# Shaping a minibinder against a DNA-entry nuclease

The target is a DNA-entry nuclease, or possibly one domain of it. The binding site spans several helices and neighboring loops, and an 80-residue minibinder faces it with its second and third helices.

Target sequence: MRETKQRRKVLDENDRMDGITFDKLGRMNYHPDFHTNHKSRMSLDEIIYMCKYYEIDGPRTISFAIGRTEHTVMSKVYLLRKAGNFEKYKFMTDDEWLELIS

Starting binder: SKEANRKFIEKALEILEEFKKDLEKLKKKPDPKKVKEKKLMAIQKVARLMLESQPDDPPSAIIRLFVIRLLLRAIEEFDQ

The predicted pose of the binder on its target:
């Protein structure tokens, strides 16, 4: 019974990284050196990029690419889908993307 | 600019090369925790590269996002 016990996530001395922590699902908690755009408004570039690659790369890679937590990425995709806007951005061509942000 | 994008790509490749060298050293003494640490260090350098190297026109913004995507996938999937 004690062979499989829940432990607090503890970094040993060899894995010590300036305050990097993860939740129980393995998602990195907010860290200023990774999530450099945290709490700023998500730009149109970030939204288009996220929608185009969310289903291919997953929230973790998107999270690092745009400097936001996985939770933020997943929440934004959920809201875009609920509002009916996700597929518009997902299928936007590169030319359409360039015209929109120019 | 074309020159600025070239320098961005060069810095991205340096991050990947340094990461690969770090992992080659770990093959002598395999340690999954050290591999994870090296991946996070490389990803942190990617975040710094993005912060320090802002695109100056719309095409450059898109190009750099693609470069960052490929770099992050290479780092995350390196150990297969």
């Amino acid at each position: 019974m004690r062979e499989t016990k829940q432990r607090r996530k503890v970094l040993d001395e060899n894995d010590r990284m300036d305050g990097i922590t993860f939740d129980k699902l393995g998602r990195m908690n907010y860290h200023p050196d990774f999530h450099t755009n945290h709490k700023s408004r998500m730009s149109l570039d970030e939204i288009i990029y996220m929608c185009k690659y969310y289903e291919i790369d997953g929230p973790r890679t998107i999270s690092f690419a745009i400097g936001r937590t996985e939770h933020t990425v997943m929440s934004k995709v959920y809201l875009l889908r609920k509002a009916g806007n996700f597929e518009k951005y997902k299928f936007m061509t590169d030319d359409e993307w360039l015209e929109l942000i120019s | 600019s074309k020159e600025a994008n070239r320098k961005f790509i060069e810095k991205a490749l340096e991050i990947l090369e340094e990461f690969k060298k770090d992992l080659e050293k770990l093959k002598k003494k395999p340690d999954p925790k050290k591999v994870k640490e090296k991946k996070l260090m490389a990803i942190q350098k990617v975040a710094r590269l993005m912060l320090e190297s802002q695109p100056d026109d719309p095409p450059s913004a898109i190009i750099r996002l693609f470069v960052i995507r490929l770099l992050l996938r290479a780092i995350e999937e390196f150990d297969q």

All structures and outcomes here are computed, and none has been measured. Every replacement is in the binder, and each mutant is built on and compared with the current lead, initially the starting design.

## Where the two helices meet the target

What happens with A47F + I68L? The mutant ranks far worse, with no reliable placement on the target. Binder Ala47, in helix 2, only grazes target Asp33 and Phe34, while Ile68, in helix 3, rests on target Ala65. A bulky ring or a differently branched side chain may fit poorly there.

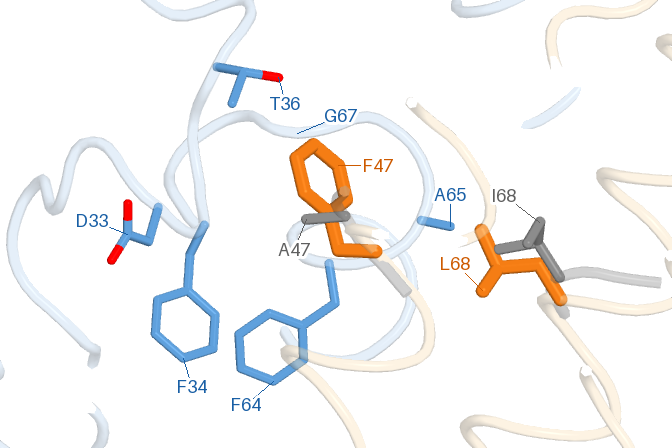
A47F + I68L near target Asp33, Phe34, Phe64 and Ala65, with old side chains gray, new ones orange and target residues blue. Throughout, dashed lines are the polar contacts of just the one model drawn; only those that persist from model to model count as bonds in the text.

How does Q44E + F66I fare? Predicted binding is about the same, and the current lead stays. In helix 2, Glu44 still lies against target Asp33 and Phe34, but trades glutamine's hydrogen bond to Asp33 for a nearby like charge. In helix 3, Ile66 touches target Tyr53 as phenylalanine did, and binder Leu72 gains contact with target Thr61. Either these differences matter little or they cancel.

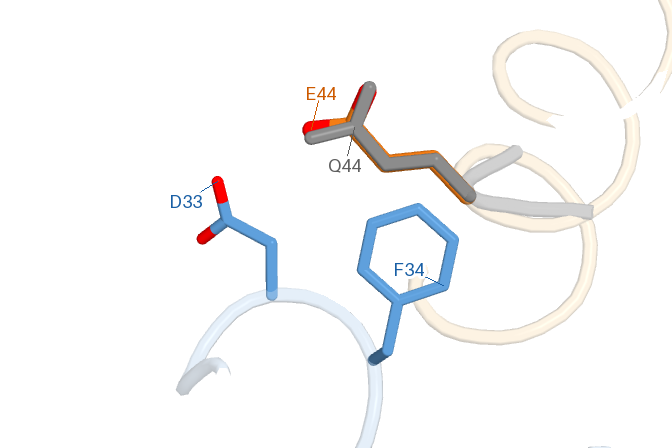
Q44E beside target Asp33 and Phe34.

What about M50I + R69E? This pair is computed to be highly unfavorable, and the binder's position becomes uncertain. Binder Met50, in helix 2, lies against target Ala65. Binder Arg69, in helix 3, meets target Tyr49 and Tyr53 and forms a salt bridge with Asp57. Glutamate would probably repel that aspartate, although Ile50 may share the blame.

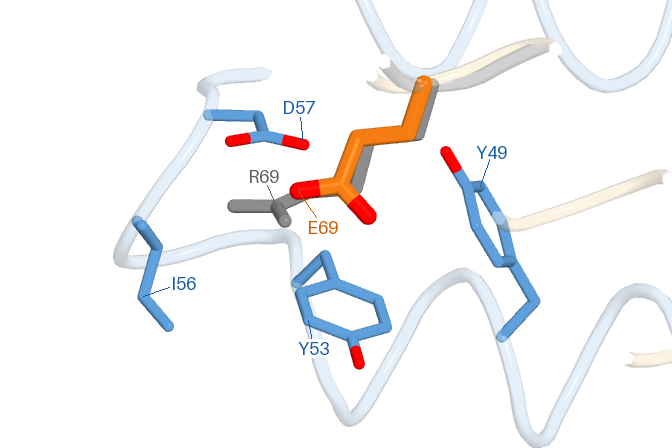
R69E laid onto the earlier pose, with target Tyr49, Tyr53 and Asp57.

## Helix 2 and the target's loops

What does K33P + M41Q do? It is expected to reduce affinity sharply. Binder Lys33 only brushes target Asp15 and Met41 touches target Met17, whereas neither new residue holds a contact. Binder Ala47 gains target Phe34, but Leu40, Met50 and Pro58 lose target Phe34, Ala65 and Ser102, respectively. Proline lacks the backbone hydrogen that a helix uses, so distortion could explain these scattered losses.

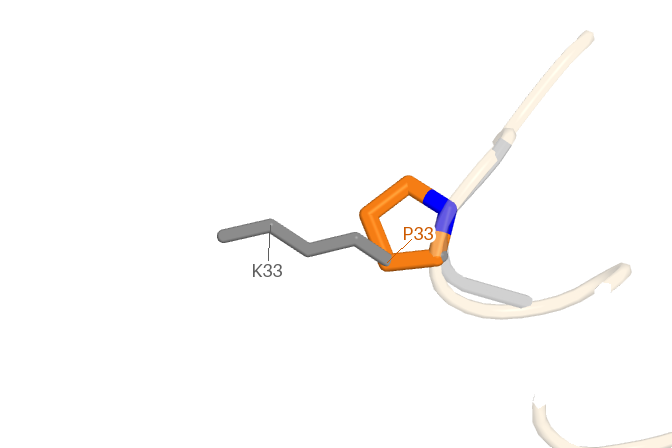
K33P with the old binder laid onto the new pose, and no target residue near enough to draw.

Where does L40A + E76K lead? Predicted binding is much weaker, with no convincing arrangement of the complex. Binder Leu40 nestles against target Ile20 and Phe34, and alanine is probably too short to do so. Binder Glu76, in helix 3, only skims target Arg60 and Phe64, but a lysine there could add repulsion from the arginine.

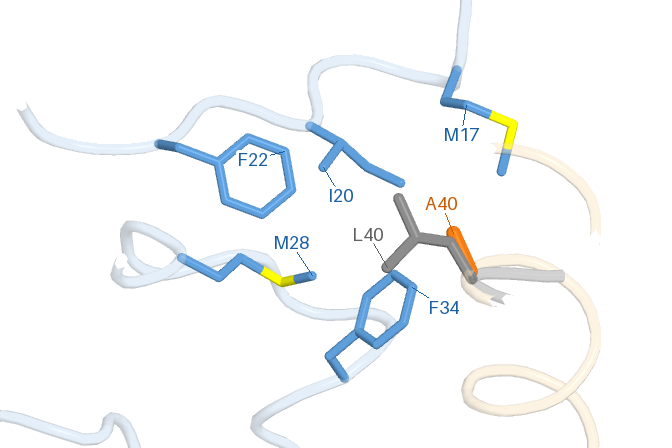
L40A laid onto the earlier pose, with target Met17, Ile20, Phe22, Met28 and Phe34.

How does L40Y + M41K compare? It ranks better and becomes the current lead. Tyr40 keeps leucine's partners, target Ile20 and Phe34, and also reaches Met17, Phe22 and Met28. Lys41 gives up methionine's contact with target Met17, and binder Lys36 leaves target Phe22. A broad ring filling this hydrophobic patch is the likeliest source of the gain, though neither replacement is tested alone.

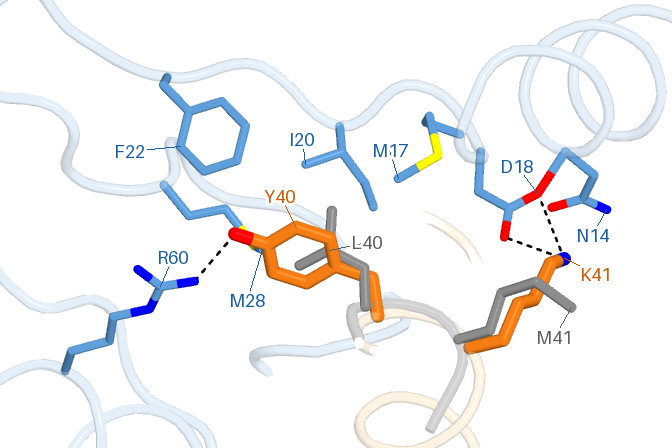
L40Y + M41K among target Met17, Ile20, Phe22 and Met28.

What follows from Y40V + I43V? The pair is predicted to destabilize the complex greatly, and the binder adopts a different pose. Of tyrosine's partners, Val40 retains only target Phe22. Binder position 43 moves from target Phe34 and Phe64 to Phe22 and Arg60. Both side chains remain hydrophobic, which suggests that size and shape matter here too.

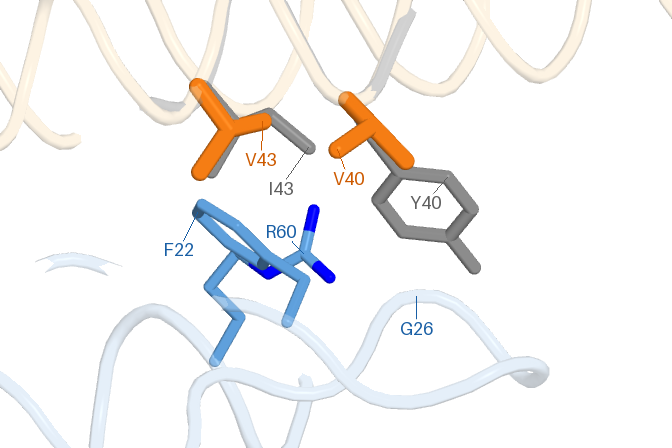
Y40V + I43V with the old binder laid onto the new pose, near target Phe22, Gly26 and Arg60.

## Along helix 3 and across to helix 2

What is the effect of P58M + I62R? The mutant ranks far worse and has no dependable pose. At the start of helix 3, binder Pro58 touches target Ile101 and Ser102, and Ile62 sits against target Trp97, Leu98 and Ile101. Arginine would bring a charge onto this oily surface, while methionine gives up proline's rigidity.

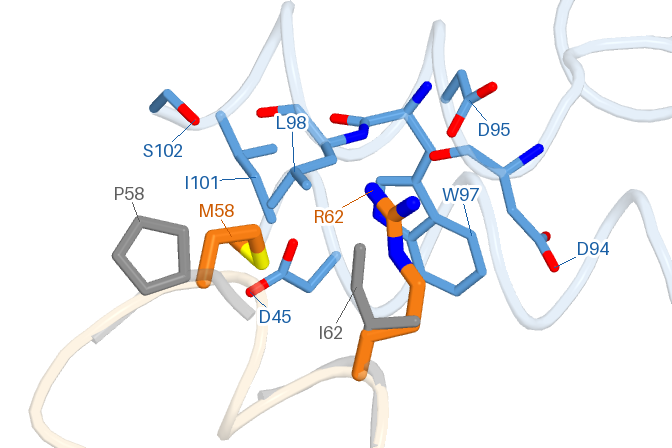
P58M + I62R laid onto the earlier pose, near target Trp97, Leu98, Ile101 and Ser102.

How does I63L + I68M turn out? It is computed to be strongly unfavorable. Binder position 63 has no lasting target contact before or after, and Met68 touches target Ala65 just as isoleucine did. Binder Leu65 loses target Trp97, but the contacts do not readily explain so large a drop.

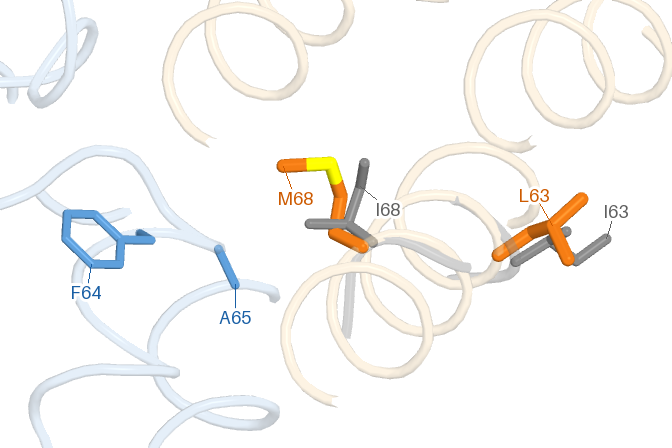
I63L + I68M with target Phe64 and Ala65.

What comes of P58S + L72S? Predicted binding is far weaker, and the binder cannot be placed with confidence. Besides altering Pro58, this removes the leucine that lies against target Phe64 and Ala65. Small, polar serine would likely cover that nonpolar spot poorly.

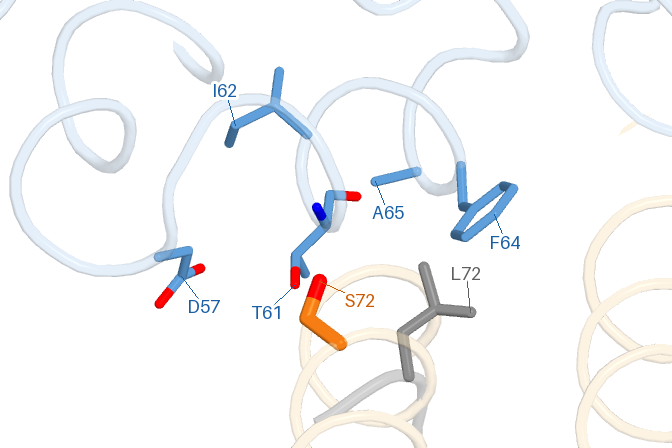
L72S laid onto the earlier pose, with target Thr61, Phe64 and Ala65.

And Q44V + P58F? These replacements are expected to reduce affinity substantially, and the pose shifts. Binder position 44 loses its hydrogen bond and moves from target Asp33 and Phe34 to Met17, Ile20 and Phe22, while Phe58 finds no steady partner. Binder Tyr40 exchanges target Met17 and Met28 for Gly26, and Ile43 exchanges target Phe34 for Phe22 and Arg60. The new contacts appear to be poor substitutes for the old.

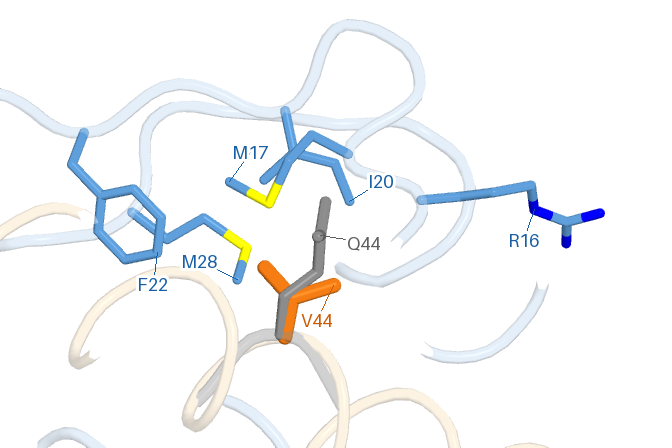
Q44V with the old binder laid onto the new pose, near target Met17, Ile20 and Phe22.

What does P58E + R69N bring? It is predicted to destabilize the complex severely, leaving the pose unresolved. Short, neutral asparagine cannot reproduce binder Arg69's salt bridge to target Asp57, and glutamate puts a charge where proline met target Ile101. Either could be costly.

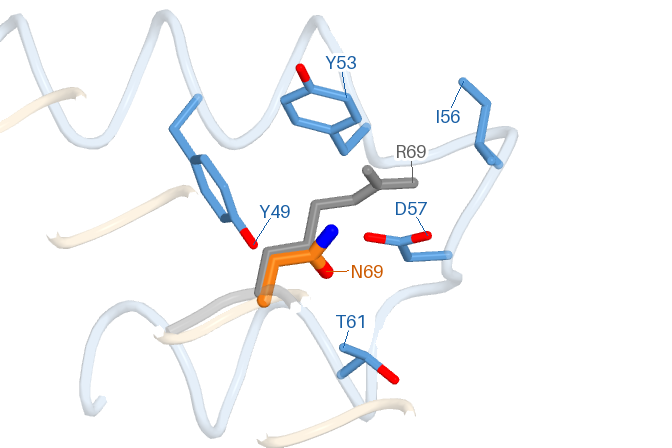
R69N laid onto the earlier pose, with target Tyr49, Tyr53 and Asp57.

How about P58A + R69D? The mutant ranks far worse, again without a trustworthy pose. Alanine is nonpolar but lacks proline's ring, and aspartate would set a negative charge near target Asp57. The second change resembles R69E, hinting that acids are unwelcome here.

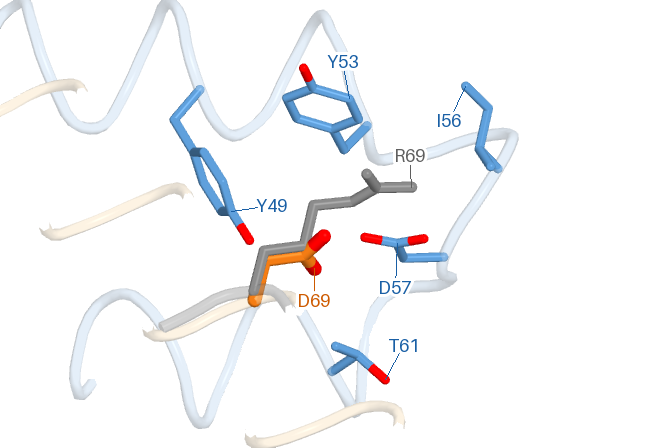
R69D laid onto the earlier pose, with target Tyr49, Tyr53 and Asp57.

## Contacts on both helices

What happens with Y40A + I62V? Predicted binding is much weaker, and no clear binding mode emerges. Alanine removes the ring that spans the target's hydrophobic loop patch, and valine shortens the side chain facing target Trp97, Leu98 and Ile101. Thinning both regions probably leaves too little buried surface.

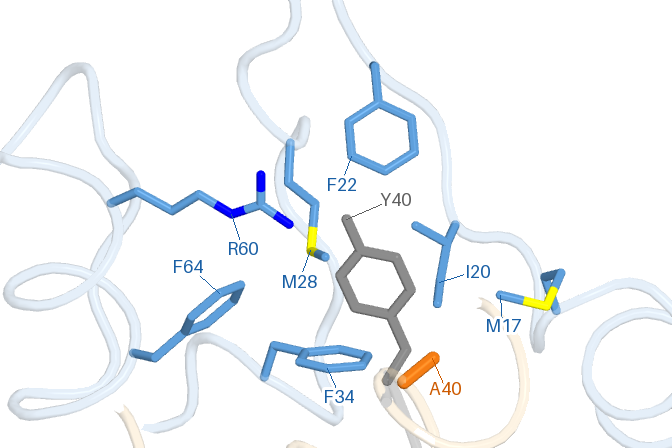
Y40A laid onto the earlier pose, with target Met17, Ile20, Phe22, Met28 and Phe34.

How does I43G + R69H do? It is computed to be very unfavorable, with the binder's placement in doubt. Glycine removes the side chain that meets target Phe34 and Phe64, and may loosen helix 2. Histidine is shorter than arginine and mostly uncharged, so it is unlikely to preserve the salt bridge to target Asp57.

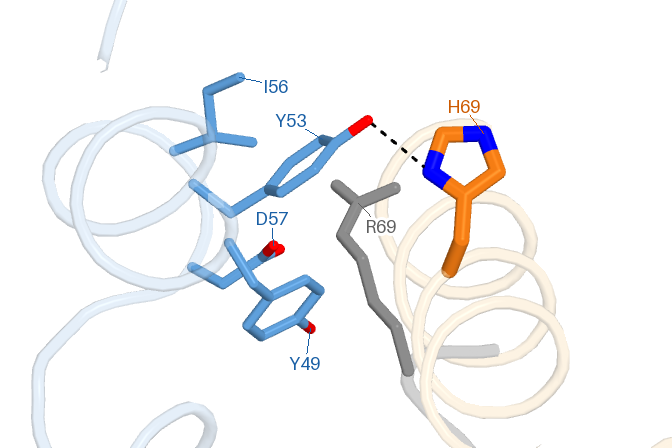
R69H with target Tyr49, Tyr53 and Asp57.

What does Q44R + A61R do? It is expected to enhance affinity and becomes the current lead. Arg44 stays against target Asp33 and Phe34, with a salt bridge to Asp33 in place of the hydrogen bond. In helix 3, Ala61 only grazed target Asp45, whereas Arg61 forms a salt bridge with it. Pairing with these acids plausibly helps, but the credit cannot be divided, and the earlier Glu44 mutant's unchanged ranking cautions against relying on charge at position 44 alone.

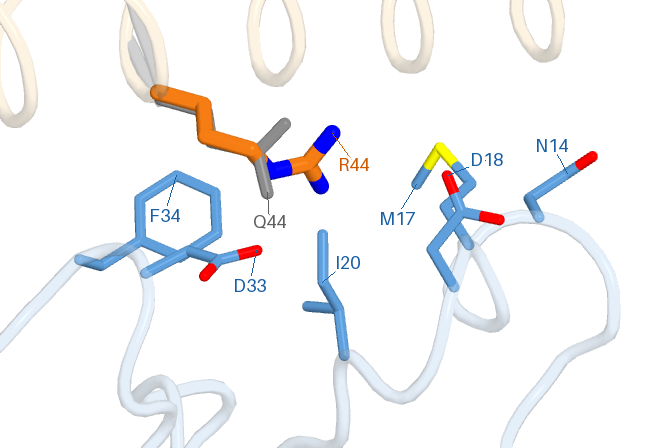
Q44R near target Asp33 and Phe34.

## What the target wants

The best design carries L40Y + M41K + Q44R + A61R. It ranks better than the start, and its interface is predicted with confidence.

Final binder: SKEANRKFIEKALEILEEFKKDLEKLKKKPDPKKVKEKKYKAIRKVARLMLESQPDDPPSRIIRLFVIRLLLRAIEEFDQ

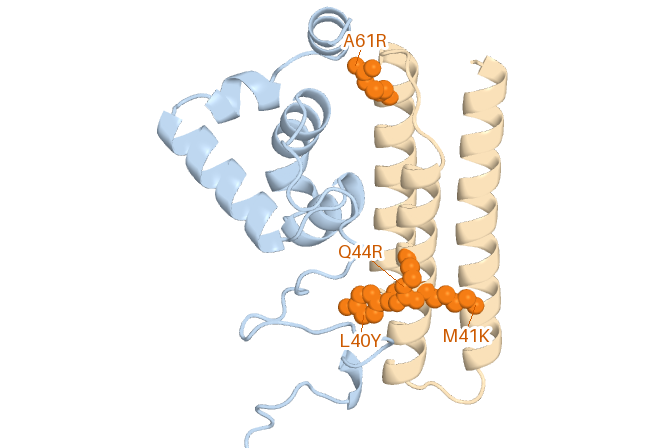
The final complex, with the target pale blue, the binder pale orange and side chains that differ from the start as orange spheres.

Because replacements come in pairs, the role of each position is an inference. On binder helix 2, the predictions favor a large side chain at 40, with tyrosine spanning target Met17, Ile20, Phe22, Met28 and Phe34, and isoleucine at 43 against target Phe34 and Phe64. On helix 3, they favor keeping Pro58 and Ile62 against the target's C-terminal end, Ile68 against target Ala65, and Leu72 against target Phe64 and Ala65.

Around this nonpolar packing, the predictions favor long, positive side chains facing the target's acids: binder Arg44 with Asp33, Arg61 with Asp45, and Arg69 and Arg73 with Asp57. Binder positions 41 and 66 appear to allow some change.

The predictions argue against shrinking the hydrophobic side chains at binder positions 40, 43, 62 and 72, putting a charge at 62, or introducing proline into helix 2. Every mutant that replaces binder Pro58, Ile68 or Arg69 ranks far worse, so these are best left in place.